User: The target is a STAS domain-containing protein from Gammaproteobacteria.

Target sequence: MTAAIERNGNTLSLSGPITGATVAALHAELLDVHGVSTISLQQVSEVDTVGVALISQLVARTTIADARPHVLGMPKGLSELCQAYRIAPDFSDFP

Starting minibinder sequence: SKKKIPKKIREDLKNKIIEAFPGKEEELQAEFAKVEDEYEFVDEDDEEIDEEAIKEALQAYWKIFDKYLSQ

Co-folded model of the target and the binder:
Amino acid sequence: MTAAIERNGNTLSLSGPITGATVAALHAELLDVHGVSTISLQQVSEVDTVGVALISQLVARTTIADARPHVLGMPKGLSELCQAYRIAPDFSDFP
Amino acid sequence: SKKKIPKKIREDLKNKIIEAFPGKEEELQAEFAKVEDEYEFVDEDDEEIDEEAIKEALQAYWKIFDKYLSQ
């Protein structure tokens, strides 16, 4: 399964494994995320520590004037990594 | 004395970021070394772990990641 990002309106949907092995191939799709209000992980098969880093930066890039995006889905690895980091999996611990 | 954070964060996150950008290891190691000078890395069960320092370090590592992802 190949990692991908698709945009439909104000929803940015990630799919496949979002890991250190796959995220560099997503470079071009990550350049413009303005107007996004939802990040969907519902089609993501797994994340590792790099996948969490990617999601956190997508949340940061899409947060405008304190309007945070919704993060949908709990792919394999996300809950465990966020628990180890002592953070919420919607990244609400960060400004 | 330096704020204490779990050493597993360093091992798991740093090494995985370096693997994601082949050919950039030397640059990334230099960037990470600057962050890592601010902290003492301890075992996961150490009672003196500073949970706010974890968030601070994560943001610093994630910012380095984003810089290389955006090139």
């Amino acid at each position: 399964m190949t990692a991908a990002i698709e945009r439909n309106g104000n929803t940015l949907s990630l799919s496949g494994p979002i890991t250190g092995a796959t995220v560099a191939a997503l470079h071009a799709e990550l350049l413009d995320v303005h107007g996004v209000s939802t990040i969907s992980l519902q089609q993501v098969s797994e994340v590792d520590t790099v996948g969490v880093a990617l999601i956190s930066q997508l949340v940061a890039r899409t947060t405008i004037a304190d309007a945070r995006p919704h993060v949908l889905g709990m792919p394999k690895g996300l809950s465990e990594l966020c628990q180890a980091y002592r953070i919420a999996p919607d990244f609400s611990d960060f400004p | 004395s330096k704020k204490k954070i779990p050493k597993k964060i360093r091992e798991d996150l740093k090494n995985k970021i370096i693997e994601a950008f082949p050919g950039k290891e030397e640059e990334l190691q230099a960037e990470f070394a600057k962050v890592e000078d601010e902290y003492e890395f301890v075992d996961e069960d150490d009672e003196e772990i500073d949970e706010e320092a974890i968030k601070e370090a994560l943001q610093a590592y994630w910012k380095i990641f984003d810089k290389y992802l955006s090139q």

Model: All structures and outcomes discussed here are computed predictions, unverified by measurement.

User: Determine whether binding rises after F21Y and L58V in the binder.

Model: No, predicted binding stays about flat. The binder's loop residue Phe21 only grazes target Ala24, and Tyr21 makes no lasting contact. In binder helix 3, Val58 rests against target Tyr85 as leucine does, so a smaller hydrophobic side chain seems tolerable. The starting design remains the reference.

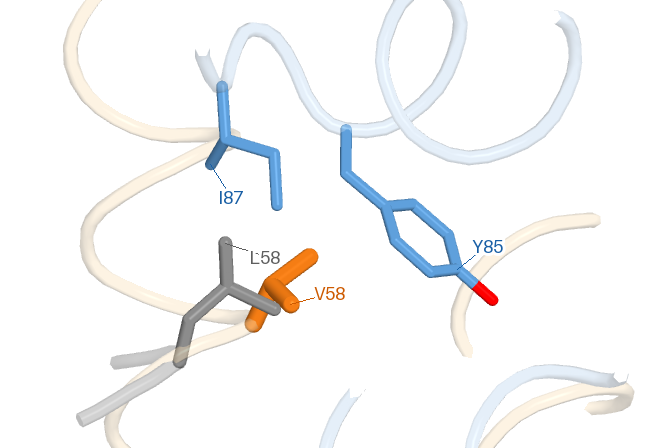
L58V beside target Tyr85 and Ile87, with the old side chain gray, the new one orange and target residues blue. The close-ups each come from a single predicted structure, whose polar contacts are dashed; only those that persist from model to model count as bonds in the text.

User: Is the variant with D12N, L58E, Q59I and Q71M an improvement on the reference?

Model: No, it is a large predicted step backward, with no reliable placement on the target. In the reference, binder Leu58 and Gln59 lie against target Tyr85 and Phe94, respectively. Burying glutamate's charge beside that tyrosine may be costly, but this round isolates no single change.

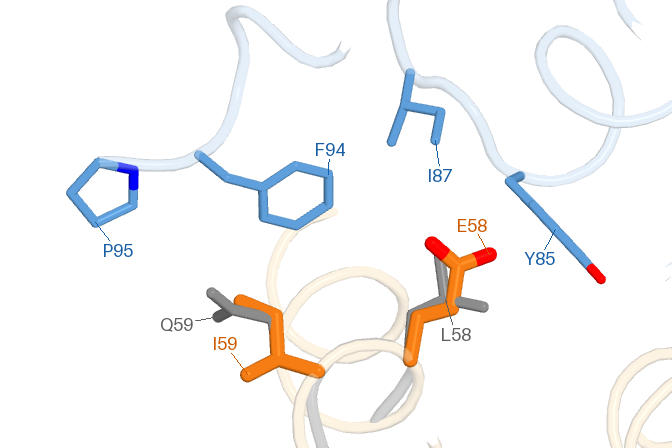
L58E and Q59I laid onto the reference pose, near target Tyr85 and Phe94.

User: Would K16T, I17V, I54L and Q71Y be a step backward for this binder?

Model: Yes, predicted binding worsens greatly. In binder helix 1, Thr16 settles against target Gly20 and Val50, which lysine only brushes, while Leu54 in helix 3 loses isoleucine's contact with target Arg86. The binder shifts, and its Trp62 leaves target Ser56 and Tyr85, possibly outweighing the gains.

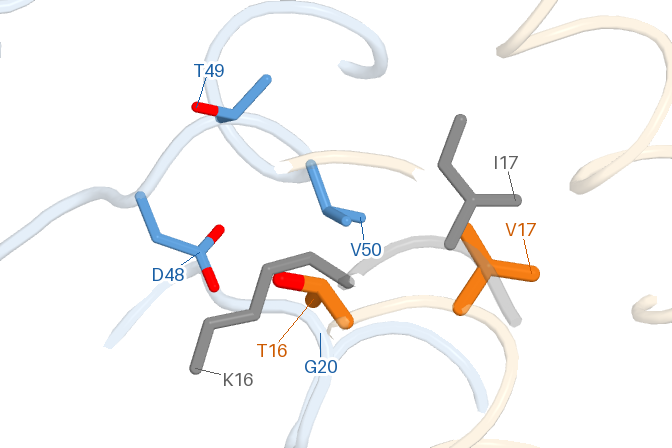
K16T and I17V near target Gly20, Thr49 and Val50.

User: Describe how the K16Y variant binds compared with the reference.

Model: It is predicted to bind far more weakly. Binder Tyr16 replaces lysine's glancing contacts with packing against target Gly20 and Val50 and a hydrogen bond to the Ala21 backbone. Accommodating the ring seems to move the binder, whose Trp62 again loses target Ser56 and Tyr85.

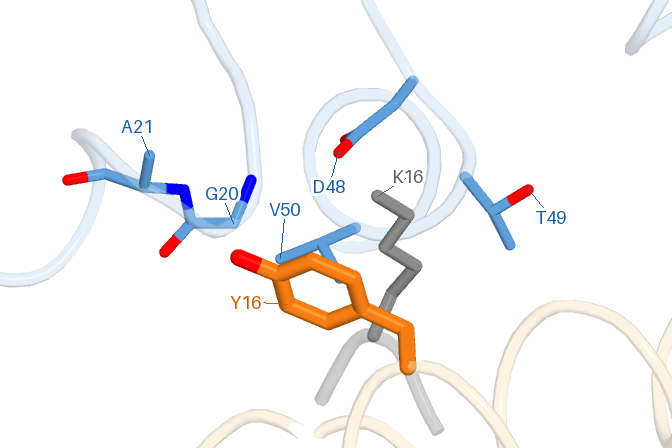
K16Y near target Gly20, Ala21 and Val50.

User: Does binding rise after L13Y, K16R, Q59F and F65Y?

Model: No, it falls sharply in the prediction. Binder Tyr13 and Tyr65 hydrogen-bond to the target backbone, and binder Arg16 forms a salt bridge with target Asp48. However, the binder shifts, and its position 65 gives up target Val23, Ala53 and Leu54. The new polar contacts may not repay that lost hydrophobic packing.

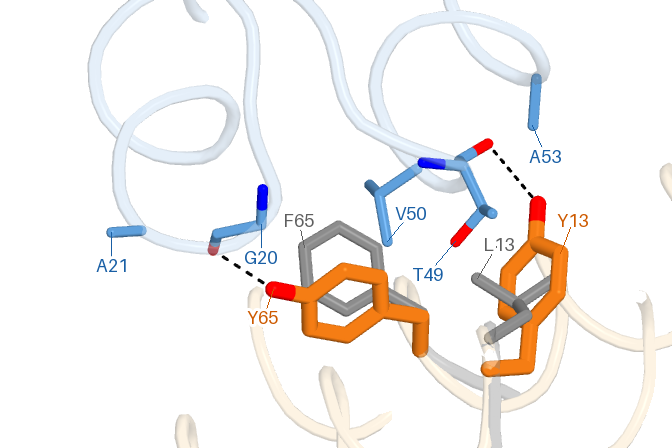
F65Y and L13Y near target Gly20, Thr49 and Val50, with the old binder laid onto the new pose.

User: Is W62K an improvement on the reference?

Model: No, it is a large predicted setback. From binder helix 3, Trp62 spans target Ala53, Ser56, Gln57, Tyr85, Phe91 and Phe94. With lysine, no dependable pose emerges, probably because a flexible, charged chain cannot replace a broad ring on this largely nonpolar surface.

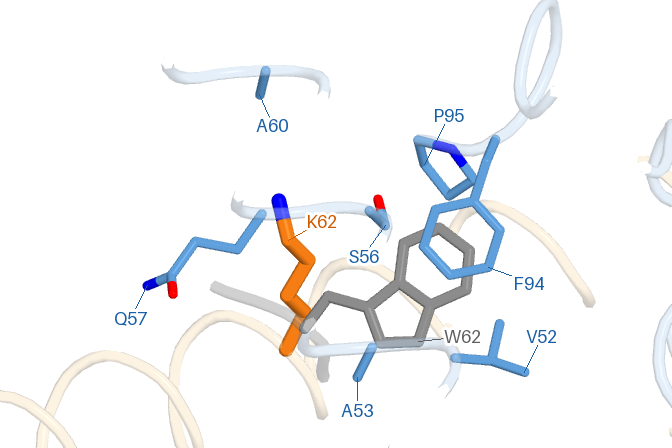
W62K near target Ala53, Ser56, Gln57 and Phe94.

User: Would A20N be a step backward?

Model: No, the prediction is more like standing still. In binder helix 1, Asn20 trades alanine's packing against target Gly20 for a hydrogen bond to its backbone. As the binder shifts, its Asp12 gains hydrogen bonds to target Thr49 and Tyr85, while its Leu58 and Trp62 leave that tyrosine. These effects may cancel, and the change is not kept.

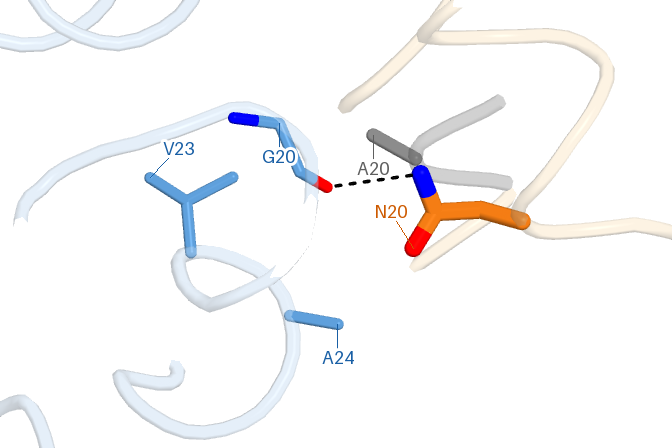
A20N near target Gly20, Val23 and Ala24.

User: How does the variant with I54F, Q59N, L69V and Q71L bind compared with the reference?

Model: It is expected to bind much more weakly. Binder Phe54 and Asn59 keep their predecessors' partners, but the shorter Val69 in helix 3 no longer reaches target Leu30. Binder Ile9 also loses target Tyr85. Reduced hydrophobic contact may contribute, though no one change can be blamed.

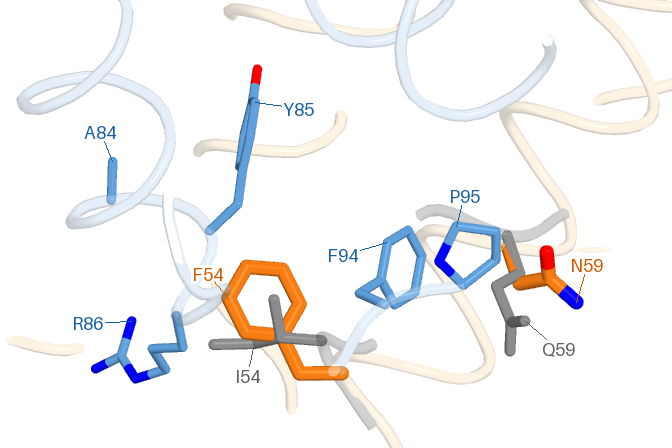
I54F and Q59N near target Tyr85, Arg86 and Phe94.

User: Determine whether binding rises after L69F.

Model: No, predicted binding falls. Binder Phe69 exchanges leucine's contact with target Leu30 for target Val23, Ala28, Glu29, Leu54 and Gln57. Meanwhile, binder Phe65 loses target Leu54, suggesting that the two rings compete for one patch.

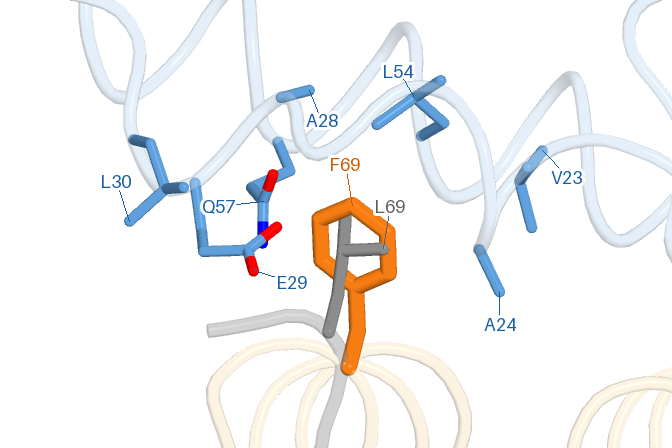
L69F near target Val23, Glu29, Leu30 and Leu54.

User: Do F21L, E51D, W62F and S70N improve on the reference?

Model: Yes, they are a predicted improvement. Binder Phe62 covers a smaller patch than tryptophan: target Val52, Ala53, Ser56 and Phe94, mostly nonpolar partners suited to its ring. In binder helix 3, Asp51 adds a salt bridge to the existing contact with target Arg86. Binder loop residue Asn70 rests against target Glu29, replacing serine's hydrogen bond to target Arg61, while binder Leu21 makes no lasting contact. Credit belongs to the group, and all four changes enter the reference.

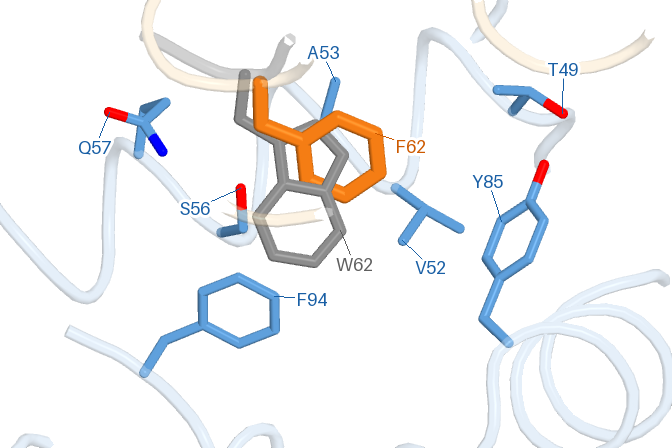
W62F near target Val52, Ala53, Ser56 and Phe94.

User: Would E44S and F62K be a step backward?

Model: Yes, modelled binding worsens greatly. Binder Lys62 hydrogen-bonds to target Gln57 but abandons target Val52 and Phe94, while binder loop residue Ser44 merely brushes target Arg86. Given the earlier W62K round, losing the ring is the likelier cause.

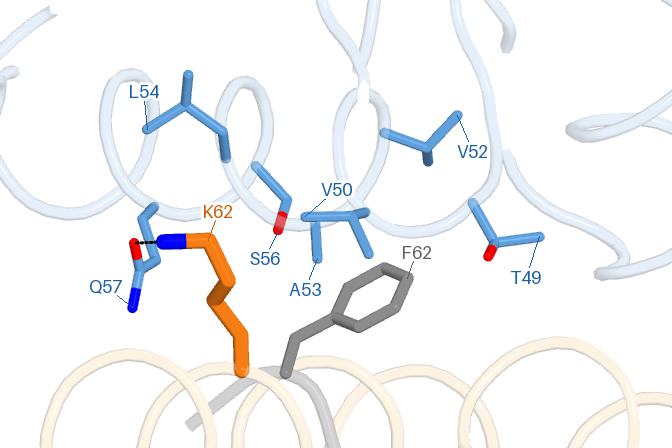
F62K near target Val52, Ala53, Leu54 and Gln57.

User: Describe how the L13V variant binds compared with the reference.

Model: It is predicted to bind more tightly. In binder helix 1, Val13 keeps leucine's contact with target Tyr85 and adds target Thr49, although binder Phe62 loses target Ser56. A compact hydrophobic side chain may let this helix seat better. L13V joins the reference.

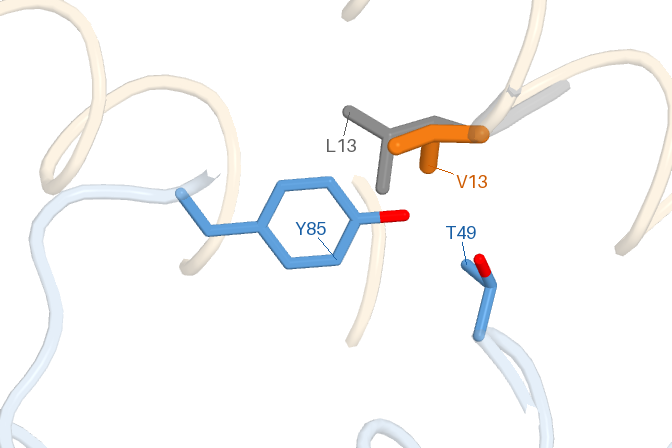
L13V beside target Thr49 and Tyr85.

User: Does binding rise after I9A, E48D, F62W and N70S?

Model: No, predicted binding drops steeply. In binder helix 1, Ala9 loses isoleucine's contact with target Tyr85, and binder Ser70 only skims target Glu29. Binder Trp62 touches more of the target than phenylalanine does, but binder Gln59 loses a hydrogen bond to the backbone of target Asp93. These scattered losses may add up.

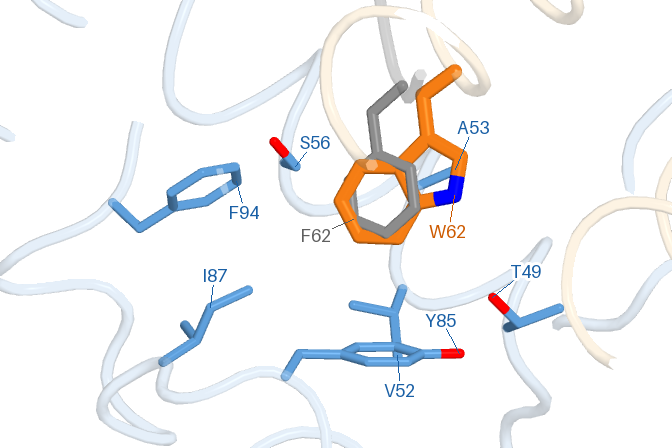
F62W near target Val52, Ser56, Tyr85 and Phe94.

User: Is the variant with V13F, I54L, F62W and N70S an improvement?

Model: No, it is a large predicted step backward. The binder shifts, its Phe13 leaving target Tyr85 for Val50 and Ala53, and its Trp62 moving off target Val52, Tyr85 and Phe94. Binder Leu54 and Ser70 also lose target Arg86 and Glu29, respectively. The two enlarged side chains may crowd the interface.

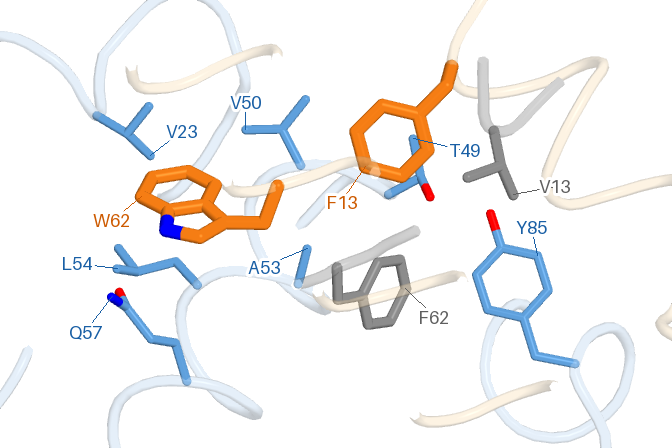
F62W and V13F near target Thr49, Val50, Ala53 and Tyr85.

User: Would F65Y be a step backward?

Model: Yes, predicted binding becomes much worse. In binder helix 3, Tyr65 keeps target Val50 and Ala53 but loses Val23 and Leu54. Only a hydroxyl is added, so this hydrophobic patch appears to have little tolerance for its polarity or bulk.

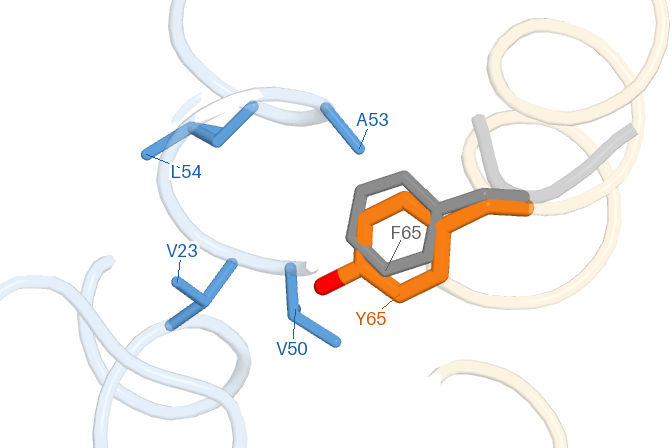
F65Y near target Val23, Val50, Ala53 and Leu54.

User: How does the variant with R10A and Q59N bind compared with the reference?

Model: It is expected to bind more tightly, though the contacts do not clearly explain why. Position 10 in binder helix 1 has no lasting target contact either way. Binder Asn59, like glutamine, touches target Phe94 and hydrogen-bonds to the Asp93 backbone. Elsewhere, binder Asp12 gains a hydrogen bond to target Tyr85 while some packing is lost. Both changes enter the reference.

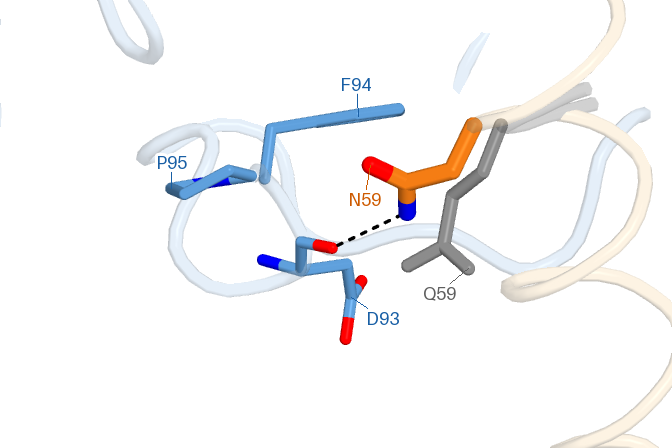
Q59N near target Asp93, Phe94 and Pro95.

User: Determine whether binding rises after D51E, N59D, F62W and N70S.

Model: No, computed binding falls a long way. Binder Glu51 keeps the salt bridge to target Arg86, and binder Trp62 retains phenylalanine's partners. Binder Asp59, however, loses the hydrogen bond to target Asp93. It lacks asparagine's amide donor and may repel that acidic residue, though its effect is not isolated.

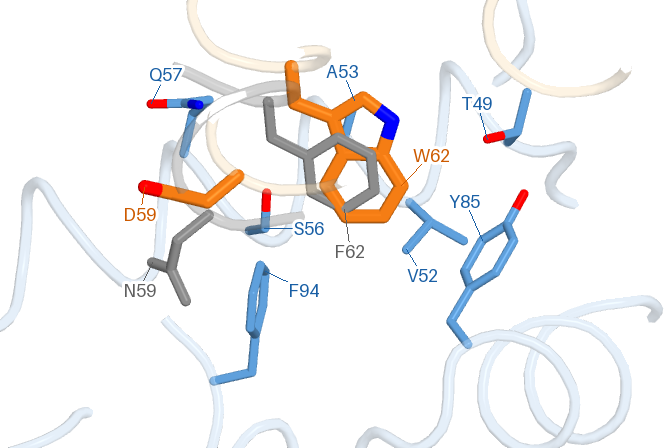
F62W and N59D near target Val52, Ala53, Tyr85 and Phe94.

User: Do K16M, E44R, L58Y and F62Y improve on the reference?

Model: No, they are a large predicted setback, leaving no trustworthy pose. In the reference, binder Lys16 meets target Thr49, binder Leu58 meets target Tyr85, and binder Phe62 sits among nonpolar groups. Two tyrosines may be too bulky or polar here, but there are no reliable new contacts to confirm that.

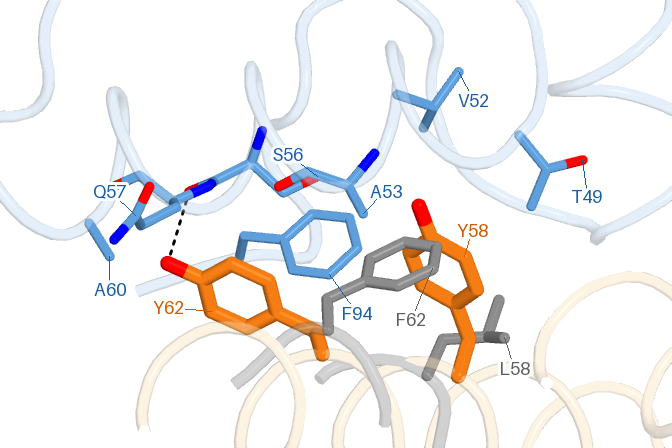
F62Y and L58Y near target Val52, Ala53 and Phe94.

User: Which design is best overall?

Model: The design carrying R10A, L13V, F21L, E51D, Q59N, W62F and S70N is predicted to bind far better than the start, with a confidently modelled interface.

Final sequence: SKKKIPKKIAEDVKNKIIEALPGKEEELQAEFAKVEDEYEFVDEDDEEIDDEAIKEALNAYFKIFDKYLNQ

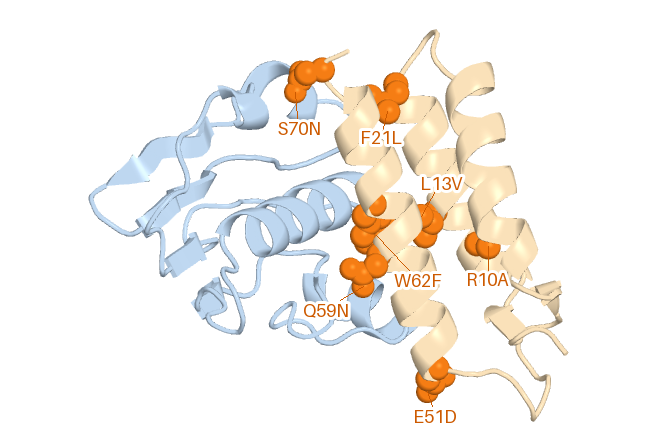
The whole final complex, with the target pale blue, the binder pale orange and side chains that differ from the start as orange spheres.

User: What does this target want from a binder?

Model: The predictions favor a hydrophobic core on binder helix 3: Leu58 against target Tyr85, Phe62 against target Val52, Ala53 and Phe94, and Phe65 against target Val23, Val50, Ala53 and Leu54. On binder helix 1, they favor aliphatic Ile9 and compact Val13 beside target Tyr85.

Around that core, the favored design has polar partners. Binder Asp51 and Lys55 form salt bridges with target Arg86 and Asp93, respectively, while binder Asp12 and Asn59 hydrogen-bond to target Tyr85 and the Asp93 backbone. Their individual contributions remain uncertain, as does the advantage of phenylalanine over tryptophan at binder position 62.

Single changes to the binder argue against lysine at 62, tyrosine at 16 or 65, and phenylalanine at 69. Grouped changes more tentatively discourage acids at 58 or 59 and aromatic rings at 13. Overall, the predictions favor preserving the core's fit over adding contacts that disturb it.